Client: What chemical problem does this site pose for a binder?

Consultant: The target is a Rachicladosporium protein containing a translation elongation factor IF5A C-terminal domain. The site mixes lysine, arginine and acidic side chains with leucines and valines, spread over helix, strand and loop. A binder has to cover the greasy parts without stranding charges away from water. All structures and binding outcomes here are computer predictions, not measurements.

Client: The target sequence is MADEAQPVDRKRELQLSTLKDDGTLVLLNPDGSTYDDLKLPDNDTGKRIKKLYDLGHIFNVVVQTDDNGKDEVVDVVGTS

The starting binder, a nanobody, is QVQLVESGGGLVQAGDSLRLSCAASGRTYSNYADGWFRQALGKEREFVAVINSSDGSTYYTDSVKGRFTISRDNAKNTVYLQMNSLKPEDTAVYYCARANYGLLEYGYDEILYNYWGQGTQVTVSS

Modelled complex:
């Protein structure tokens, strides 16, 4: 499905494949490719991600893209 | 975004029963967990109970087992805490919380809950 023109400030949910020792989040795009530009945030969301990962949960990381195209981690949620 | 609003708190006598409600609004995931926590004056907030959406499984802290029952009404998107045989030590502000994923037996850990209500006071006099 082609992506329609969207507001530049948007969120997407990407499954976490691996949390590397240096804090890198290896995220899976819907097509199975990886996105590993982001680090575990130093906040409650980051603590939550780390805890879920250590427990072996499968979950999605919510990534928000700002008006400048910069991505940040803003939440963690279950898969649908 | 999920908003949670607790209600049903009040002043009761030891031995009484009270039912708390937590109405949820906003985005709902297919798997989630709803929990109750409480905080007595001057103490850390502590886990009370959790219910998982997927299979309805529940977990309770030891001090409330057999007296408190957590339940959910899916049509109303509301979770309840039925508190029976109340004791003065149950006096606290009670908070509901939601995690946007299942928690199973790990519902005791506050860090796992994404959203919190503002709390409702329960006071149990002797």
């Amino acid at each position: 499905m082609a992506d329609e023109a969207q507001p530049v400030d948007r969120k997407r949910e990407l499954q976490l494949s691996t949390l590397k020792d240096d804090g890198t989040l290896v995220l899976l795009n819907p097509d199975g490719s990886t996105y590993d530009d982001l680090k575990l945030p130093d906040n409650d969301t980051g603590k939550r991600i780390k805890k879920l990962y250590d427990l072996g949960h499968i979950f999605n990381v919510v990534v928000q893209t700002d008006d400048n195209g910069k991505d940040e981690v803003v939440d963690v949620v279950g898969t649908s | 975004q999920v908003q949670l609003v607790e209600s049903g708190g009040g002043l009761v006598q030891a031995g009484d029963s009270l039912r708390l409600s937590c109405a949820a609004s906003g985005r709902t995931y297919s798997n989630y967990a709803d929990g109750w926590f409480r905080q007595a004056l001057g103490k850390e907030r502590e886990f009370v109970a959790v219910i998982n959406s997927s299979d309805g499984s529940t977990y309770y802290t030891d001090s409330v087992k057999g007296r408190f029952t957590i339940s959910r009404d899916n049509a109303k998107n509301t979770v309840y805490l039925q508190m029976n045989s109340l004791k003065p030590e149950d006096t606290a502000v009670y908070y509901c919380a939601r995690a946007n994923y299942g928690l199973l037996e790990y519902g005791y850990d506050e860090i796992l809950y994404n959203y919190w209500g503002q709390g409702t006071q329960v006071t149990v006099s002797s």

I number each chain sequentially, without an antibody scheme, and every mutation is in the binder. With the starting design as the reference, is the effect of Ile111Tyr in CDR3 on affinity positive, negative, or null?

Consultant: Strongly negative, as predicted. Ile111 rests against target Asp44 and Lys47, and its backbone hydrogen-bonds to Arg48 in the same helix. The mutant has no reliable docked arrangement, so I can only infer that the larger ring fits poorly there.

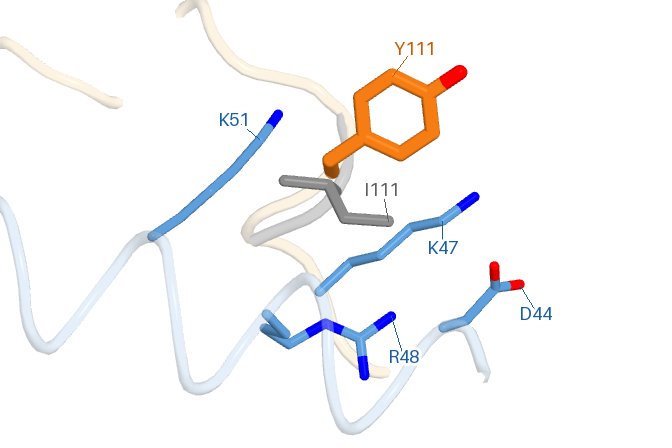
Ile111Tyr near target Asp44, Lys47, Arg48 and Lys51, with the old side chain gray, the new one orange and target residues blue. These views use one predicted model apiece and draw its polar contacts as dashes; the discussion ignores those that don't recur across predictions.

Client: Could you tell me whether Leu112Gln improves affinity?

Consultant: No, predicted affinity drops sharply. Leu112 lies against target Lys51 and Leu52, whereas the glutamine mutant cannot be placed with confidence. A polar amide is probably a poor partner for a leucine and the hydrocarbon stem of a lysine.

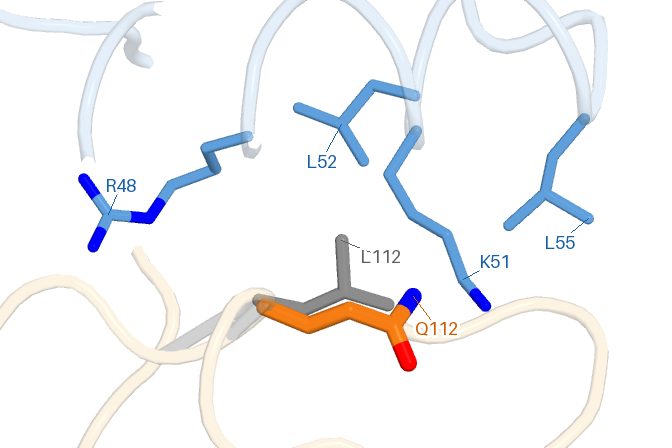
Leu112Gln beside target Arg48, Lys51, Leu52 and Leu55.

Client: Does Tyr101Phe, also in CDR3, improve complementarity at the interface?

Consultant: No, modelled binding worsens. Tyr101 spans target Arg48 and Leu52 on the helix and Val76 and Val77 on the strand. Phenylalanine keeps the helix contacts but loses the valines, suggesting that the hydroxyl adds reach or helps position the ring.

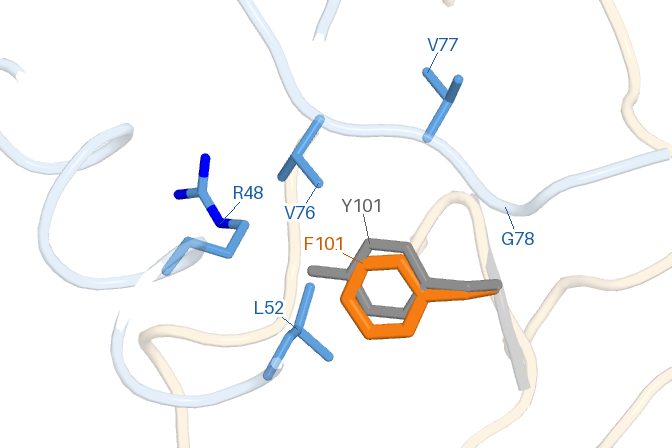
Tyr101Phe among target Arg48, Leu52, Val76, Val77 and Gly78.

Client: How does binding shift, if at all, with Tyr29His in CDR1 plus Tyr101Gly?

Consultant: It is predicted to shift far downward. Tyr29 hydrogen-bonds to target Glu13 and touches Val77, while glycine removes the whole bridging ring at 101. No dependable complex emerges. That ring is a plausible cause, but the two mutations cannot be separated.

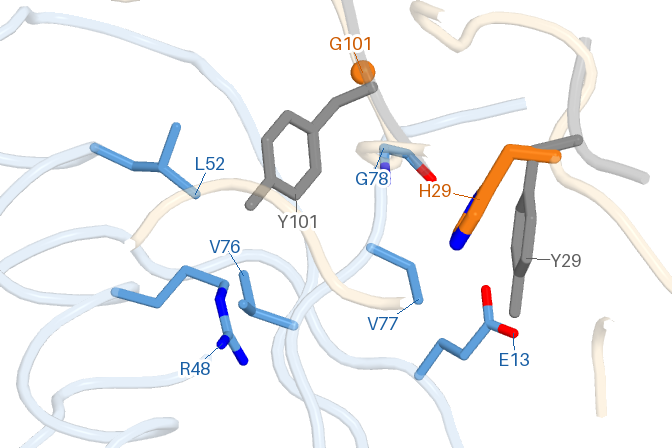
Tyr29His and Tyr101Gly laid onto the earlier design's pose, with target Glu13, Arg48, Leu52, Val76, Val77 and Gly78.

Client: Is the effect of Leu112His positive, negative, or null?

Consultant: The prediction is strongly negative. Leucine's packing against target Lys51 and Leu52 again gives way to an uncertain docking. Both replacements are more polar than leucine, so this spot seems to need a hydrophobic side chain.

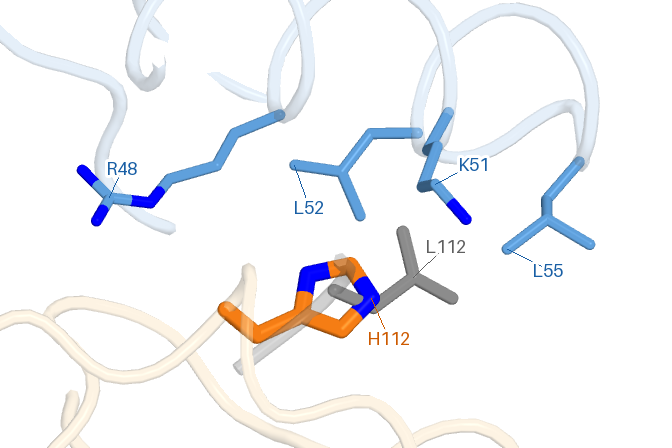
Leu112His beside target Arg48, Lys51, Leu52 and Leu55.

Client: Can you say whether Asn114His, late in CDR3, improves affinity?

Consultant: Yes, predicted affinity improves, and this mutant becomes the reference. Both residues hydrogen-bond to target Asp75 and the backbone of Val76. Elsewhere, binder Tyr29, Tyr101 and Tyr115 lose contact with target Glu13, Arg48 and Asp75, respectively. The contacts don't explain the gain, though the rigid ring may present its bonding groups better.

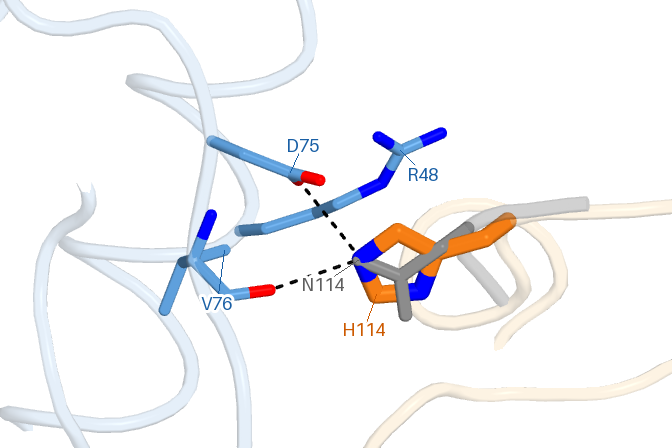
Asn114His with target Arg48, Asp75 and Val76.

Client: Does Tyr108Glu together with His114Asn improve complementarity?

Consultant: No, computed binding worsens. Tyr108 only grazes target Lys51, and glutamate finds no lasting partner despite that nearby positive charge. Asn114 keeps the bonds to target Asp75 and Val76, and binder Tyr29 and Tyr101 regain their lost contacts. Undoing the histidine could account for the drop, so glutamate's own effect is unclear.

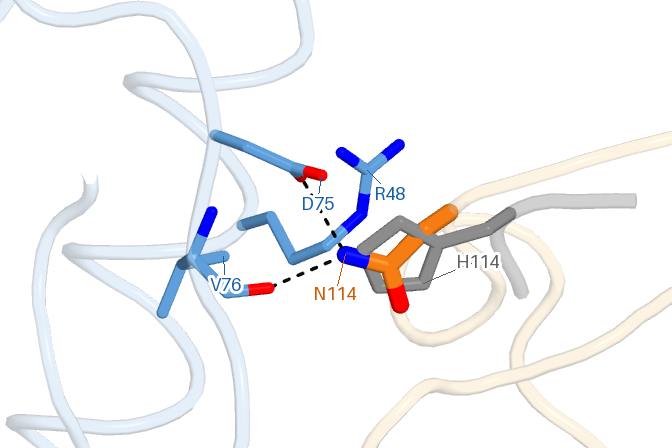
His114Asn with target Arg48, Asp75 and Val76.

Client: How does binding shift with Tyr101His and His114Lys?

Consultant: Far downward, in the prediction. His101 touches target Leu52 and Val76 but no longer Val77. Lys114 forms a salt bridge with target Asp75 and lies against Arg48, but gives up the bond to Val76. Binder Tyr113 also loses its backbone bond to that arginine. Either mutation could be responsible, and the new salt bridge does not rescue the pair.

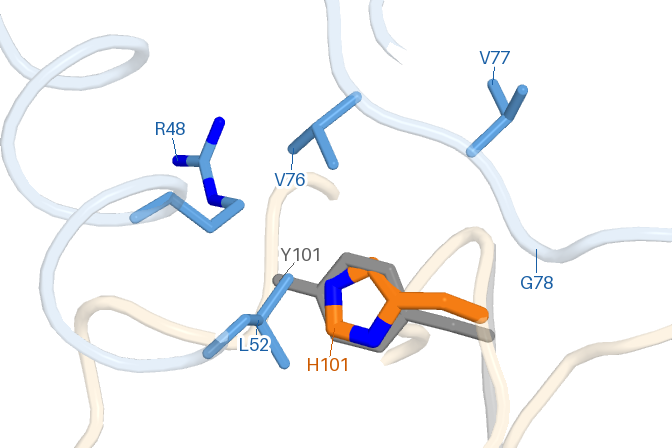
Tyr101His among target Arg48, Leu52, Val76, Val77 and Gly78.

Client: Is Tyr101Leu positive, negative, or null for affinity?

Consultant: It is predicted to be strongly negative. Leucine keeps target Leu52 but misses Val76 and Val77. New contacts from binder Asn100 to target Asp75, and binder Ile111 to target Lys51, don't compensate. Being greasy seems insufficient without tyrosine's length and shape.

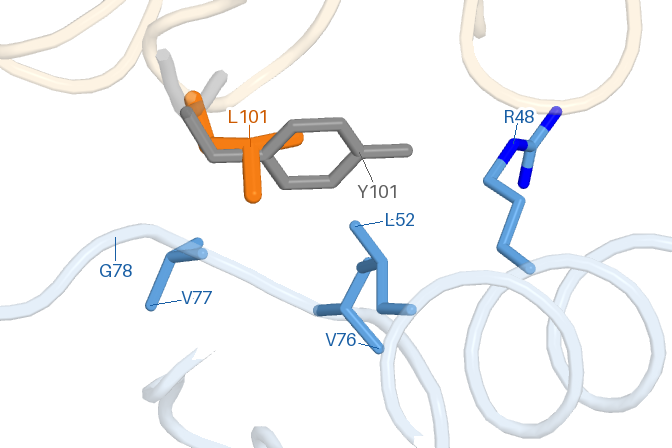
Tyr101Leu among target Arg48, Leu52, Val76, Val77 and Gly78.

Client: Could you tell me whether Tyr101Asp improves affinity?

Consultant: No, expected affinity falls steeply, and the mutant has no convincing bound position. Aspartate is short and charged, so it probably cannot span target Leu52, Val76 and Val77, and would be costly to bury among them.

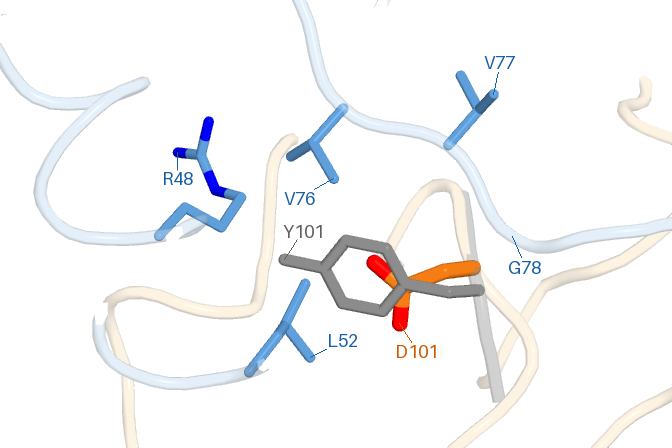
Tyr101Asp among target Arg48, Leu52, Val76, Val77 and Gly78.

Client: Does Glu105Lys with Tyr106Gly, midway along CDR3, improve complementarity?

Consultant: Yes, modelled binding improves greatly, and both mutations enter the reference. Glu105 has no stable target contact, whereas Lys105 hydrogen-bonds through its backbone to target His57. Glycine surrenders most of Tyr106's packing on target Leu55, and binder Leu112 gains contact with target Arg48. Shedding bulk may let the loop settle closer, but neither mutation can take sole credit.

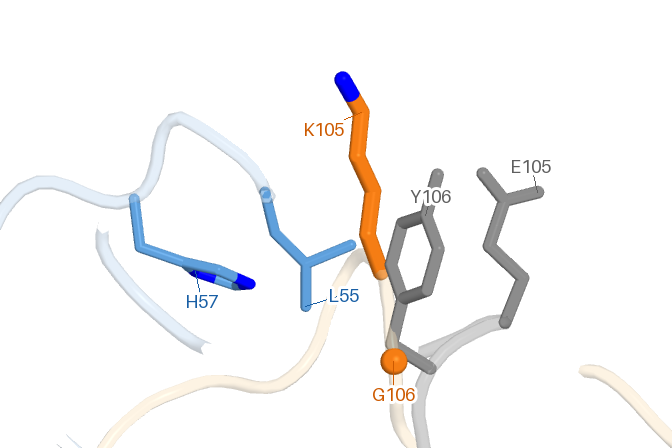
Glu105Lys and Tyr106Gly near target Leu55 and His57.

Client: How does binding shift with Tyr113Trp?

Consultant: The prediction shifts downward. Tyr113's backbone hydrogen-bonds to target Arg48, which tryptophan merely brushes. Binder Lys105 gains contacts with target Leu55 and His57, but not enough to offset this. The larger ring may nudge the backbone out of register.

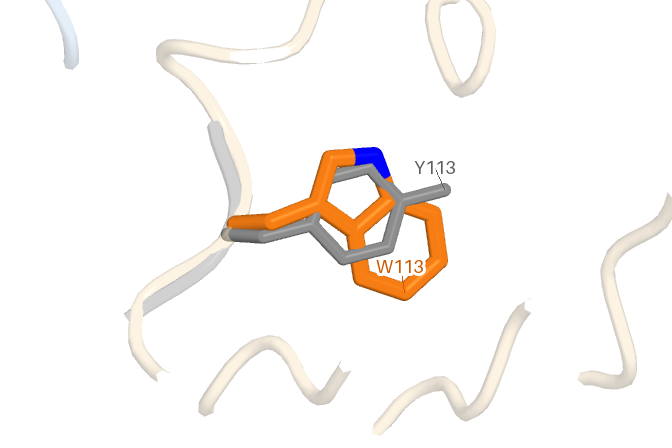
Tyr113Trp, with no target residue near enough to draw.

Client: Is the effect of Lys105Val plus Tyr108Thr positive, negative, or null?

Consultant: Essentially null in the prediction, so the reference stays. Val105 keeps the backbone bond to target His57 and also packs against it. Thr108 loses tyrosine's faint contacts with target Lys51 and Leu55. Unless the effects cancel, neither the positive charge at 105 nor the ring at 108 is essential.

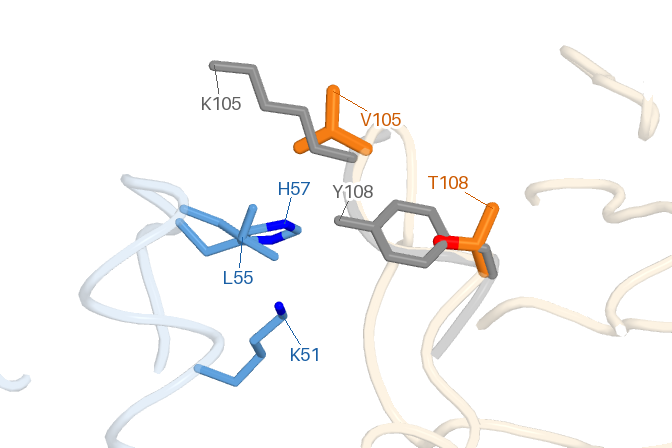
Lys105Val and Tyr108Thr near target Lys51, Leu55 and His57.

Client: Can you say whether His114Asn alone improves the affinity of this reference?

Consultant: No, predicted affinity drops sharply. The bonds to target Asp75 and Val76 persist, but binder Tyr113's backbone bond to target Arg48 disappears. Histidine is thus favored in both backgrounds, perhaps because it helps hold the neighboring backbone in place.

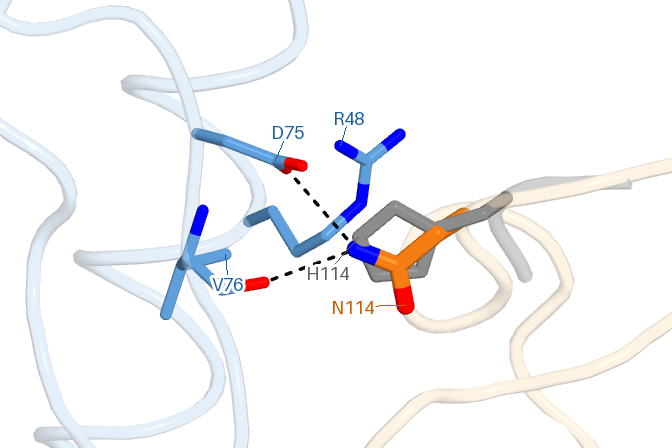
His114Asn with target Arg48, Asp75 and Val76.

Client: Does Gly106Leu improve complementarity?

Consultant: No, computed binding is much worse. Leucine packs against target Leu55, which glycine only skims, but binder Lys105 loses its backbone bond to target His57. That bond is also absent with tyrosine at 106, so I infer that glycine's small size or flexibility lets the loop approach.

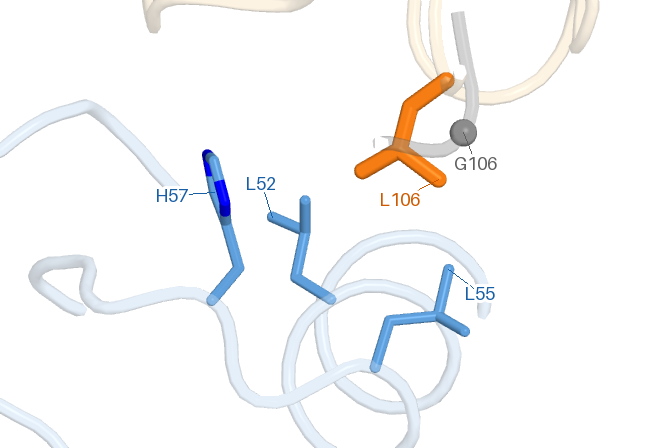
Gly106Leu near target Leu52, Leu55 and His57.

Client: How does binding shift with Leu104Tyr?

Consultant: Predicted binding hardly shifts, and the reference keeps leucine. Either side chain makes only glancing contact with target His57, so this position appears peripheral. Binder Lys105 gains a hydrogen bond to the backbone of target Leu55, without evident benefit.

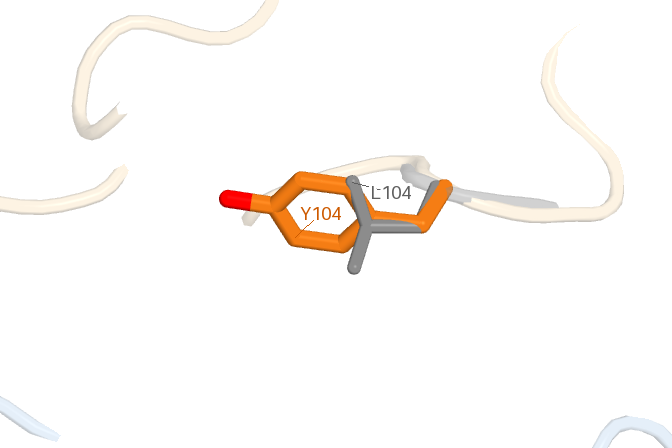
Leu104Tyr, with no target residue near enough to draw.

Client: Is the effect of Tyr29Arg positive, negative, or null?

Consultant: Positive, as predicted, and it joins the reference. Here Tyr29 only packs against target Val77. Arginine keeps that contact, forms a salt bridge with target Glu13 and hydrogen-bonds to the backbone of Gly78. Its long stem and charged tip seem suited to a greasy patch with an acid beside it.

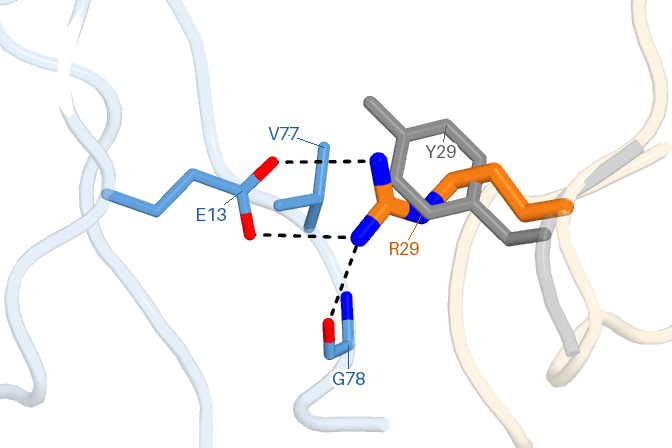
Tyr29Arg with target Glu13, Val77 and Gly78.

Client: Which design comes out best overall?

Consultant: The one carrying Tyr29Arg, Glu105Lys, Tyr106Gly and Asn114His. Its modelled interface is confident, and it is predicted to bind far better than the start.

Its sequence is QVQLVESGGGLVQAGDSLRLSCAASGRTRSNYADGWFRQALGKEREFVAVINSSDGSTYYTDSVKGRFTISRDNAKNTVYLQMNSLKPEDTAVYYCARANYGLLKGGYDEILYHYWGQGTQVTVSS

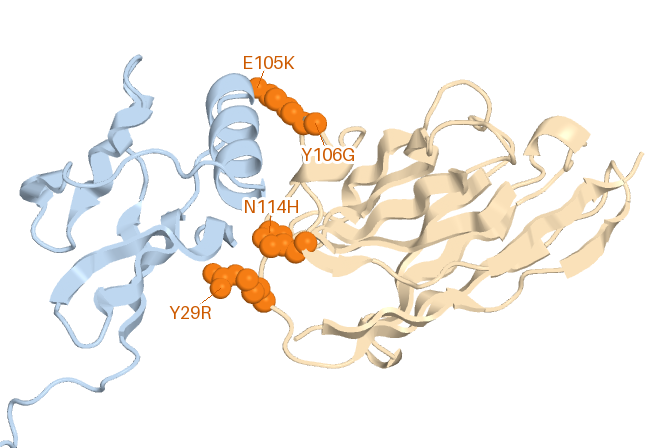
The whole final complex, with the target pale blue, the binder pale orange and side chains that differ from the start as orange spheres.

Client: So what does this target want from a binder?

Consultant: The predictions favor a CDR3 that ties the helix to the strand. Binder Tyr101 bridges target Leu52, Val76 and Val77, and no replacement tried matches it. Hydrophobic Ile111 and Leu112 cover the helix from target Asp44 to Leu52, while binder Asp109 pairs with target Lys51. On the strand, they favor histidine at binder position 114 for target Asp75 and Val76, and arginine at 29 for target Glu13, Val77 and Gly78.

Backbone hydrogen bonds also feature: binder 100 to target Gly78, 105 to His57, and 111 and 113 to Arg48. Glycine at 106 appears to permit the His57 bond, while binder positions 104, 105 and 108 look more tolerant.

The predictions argue against bulk at 106, larger side chains at 111 and 113, polar ones at 112 and shorter ones at 101. An added side-chain contact seems a poor trade here when it costs a backbone hydrogen bond.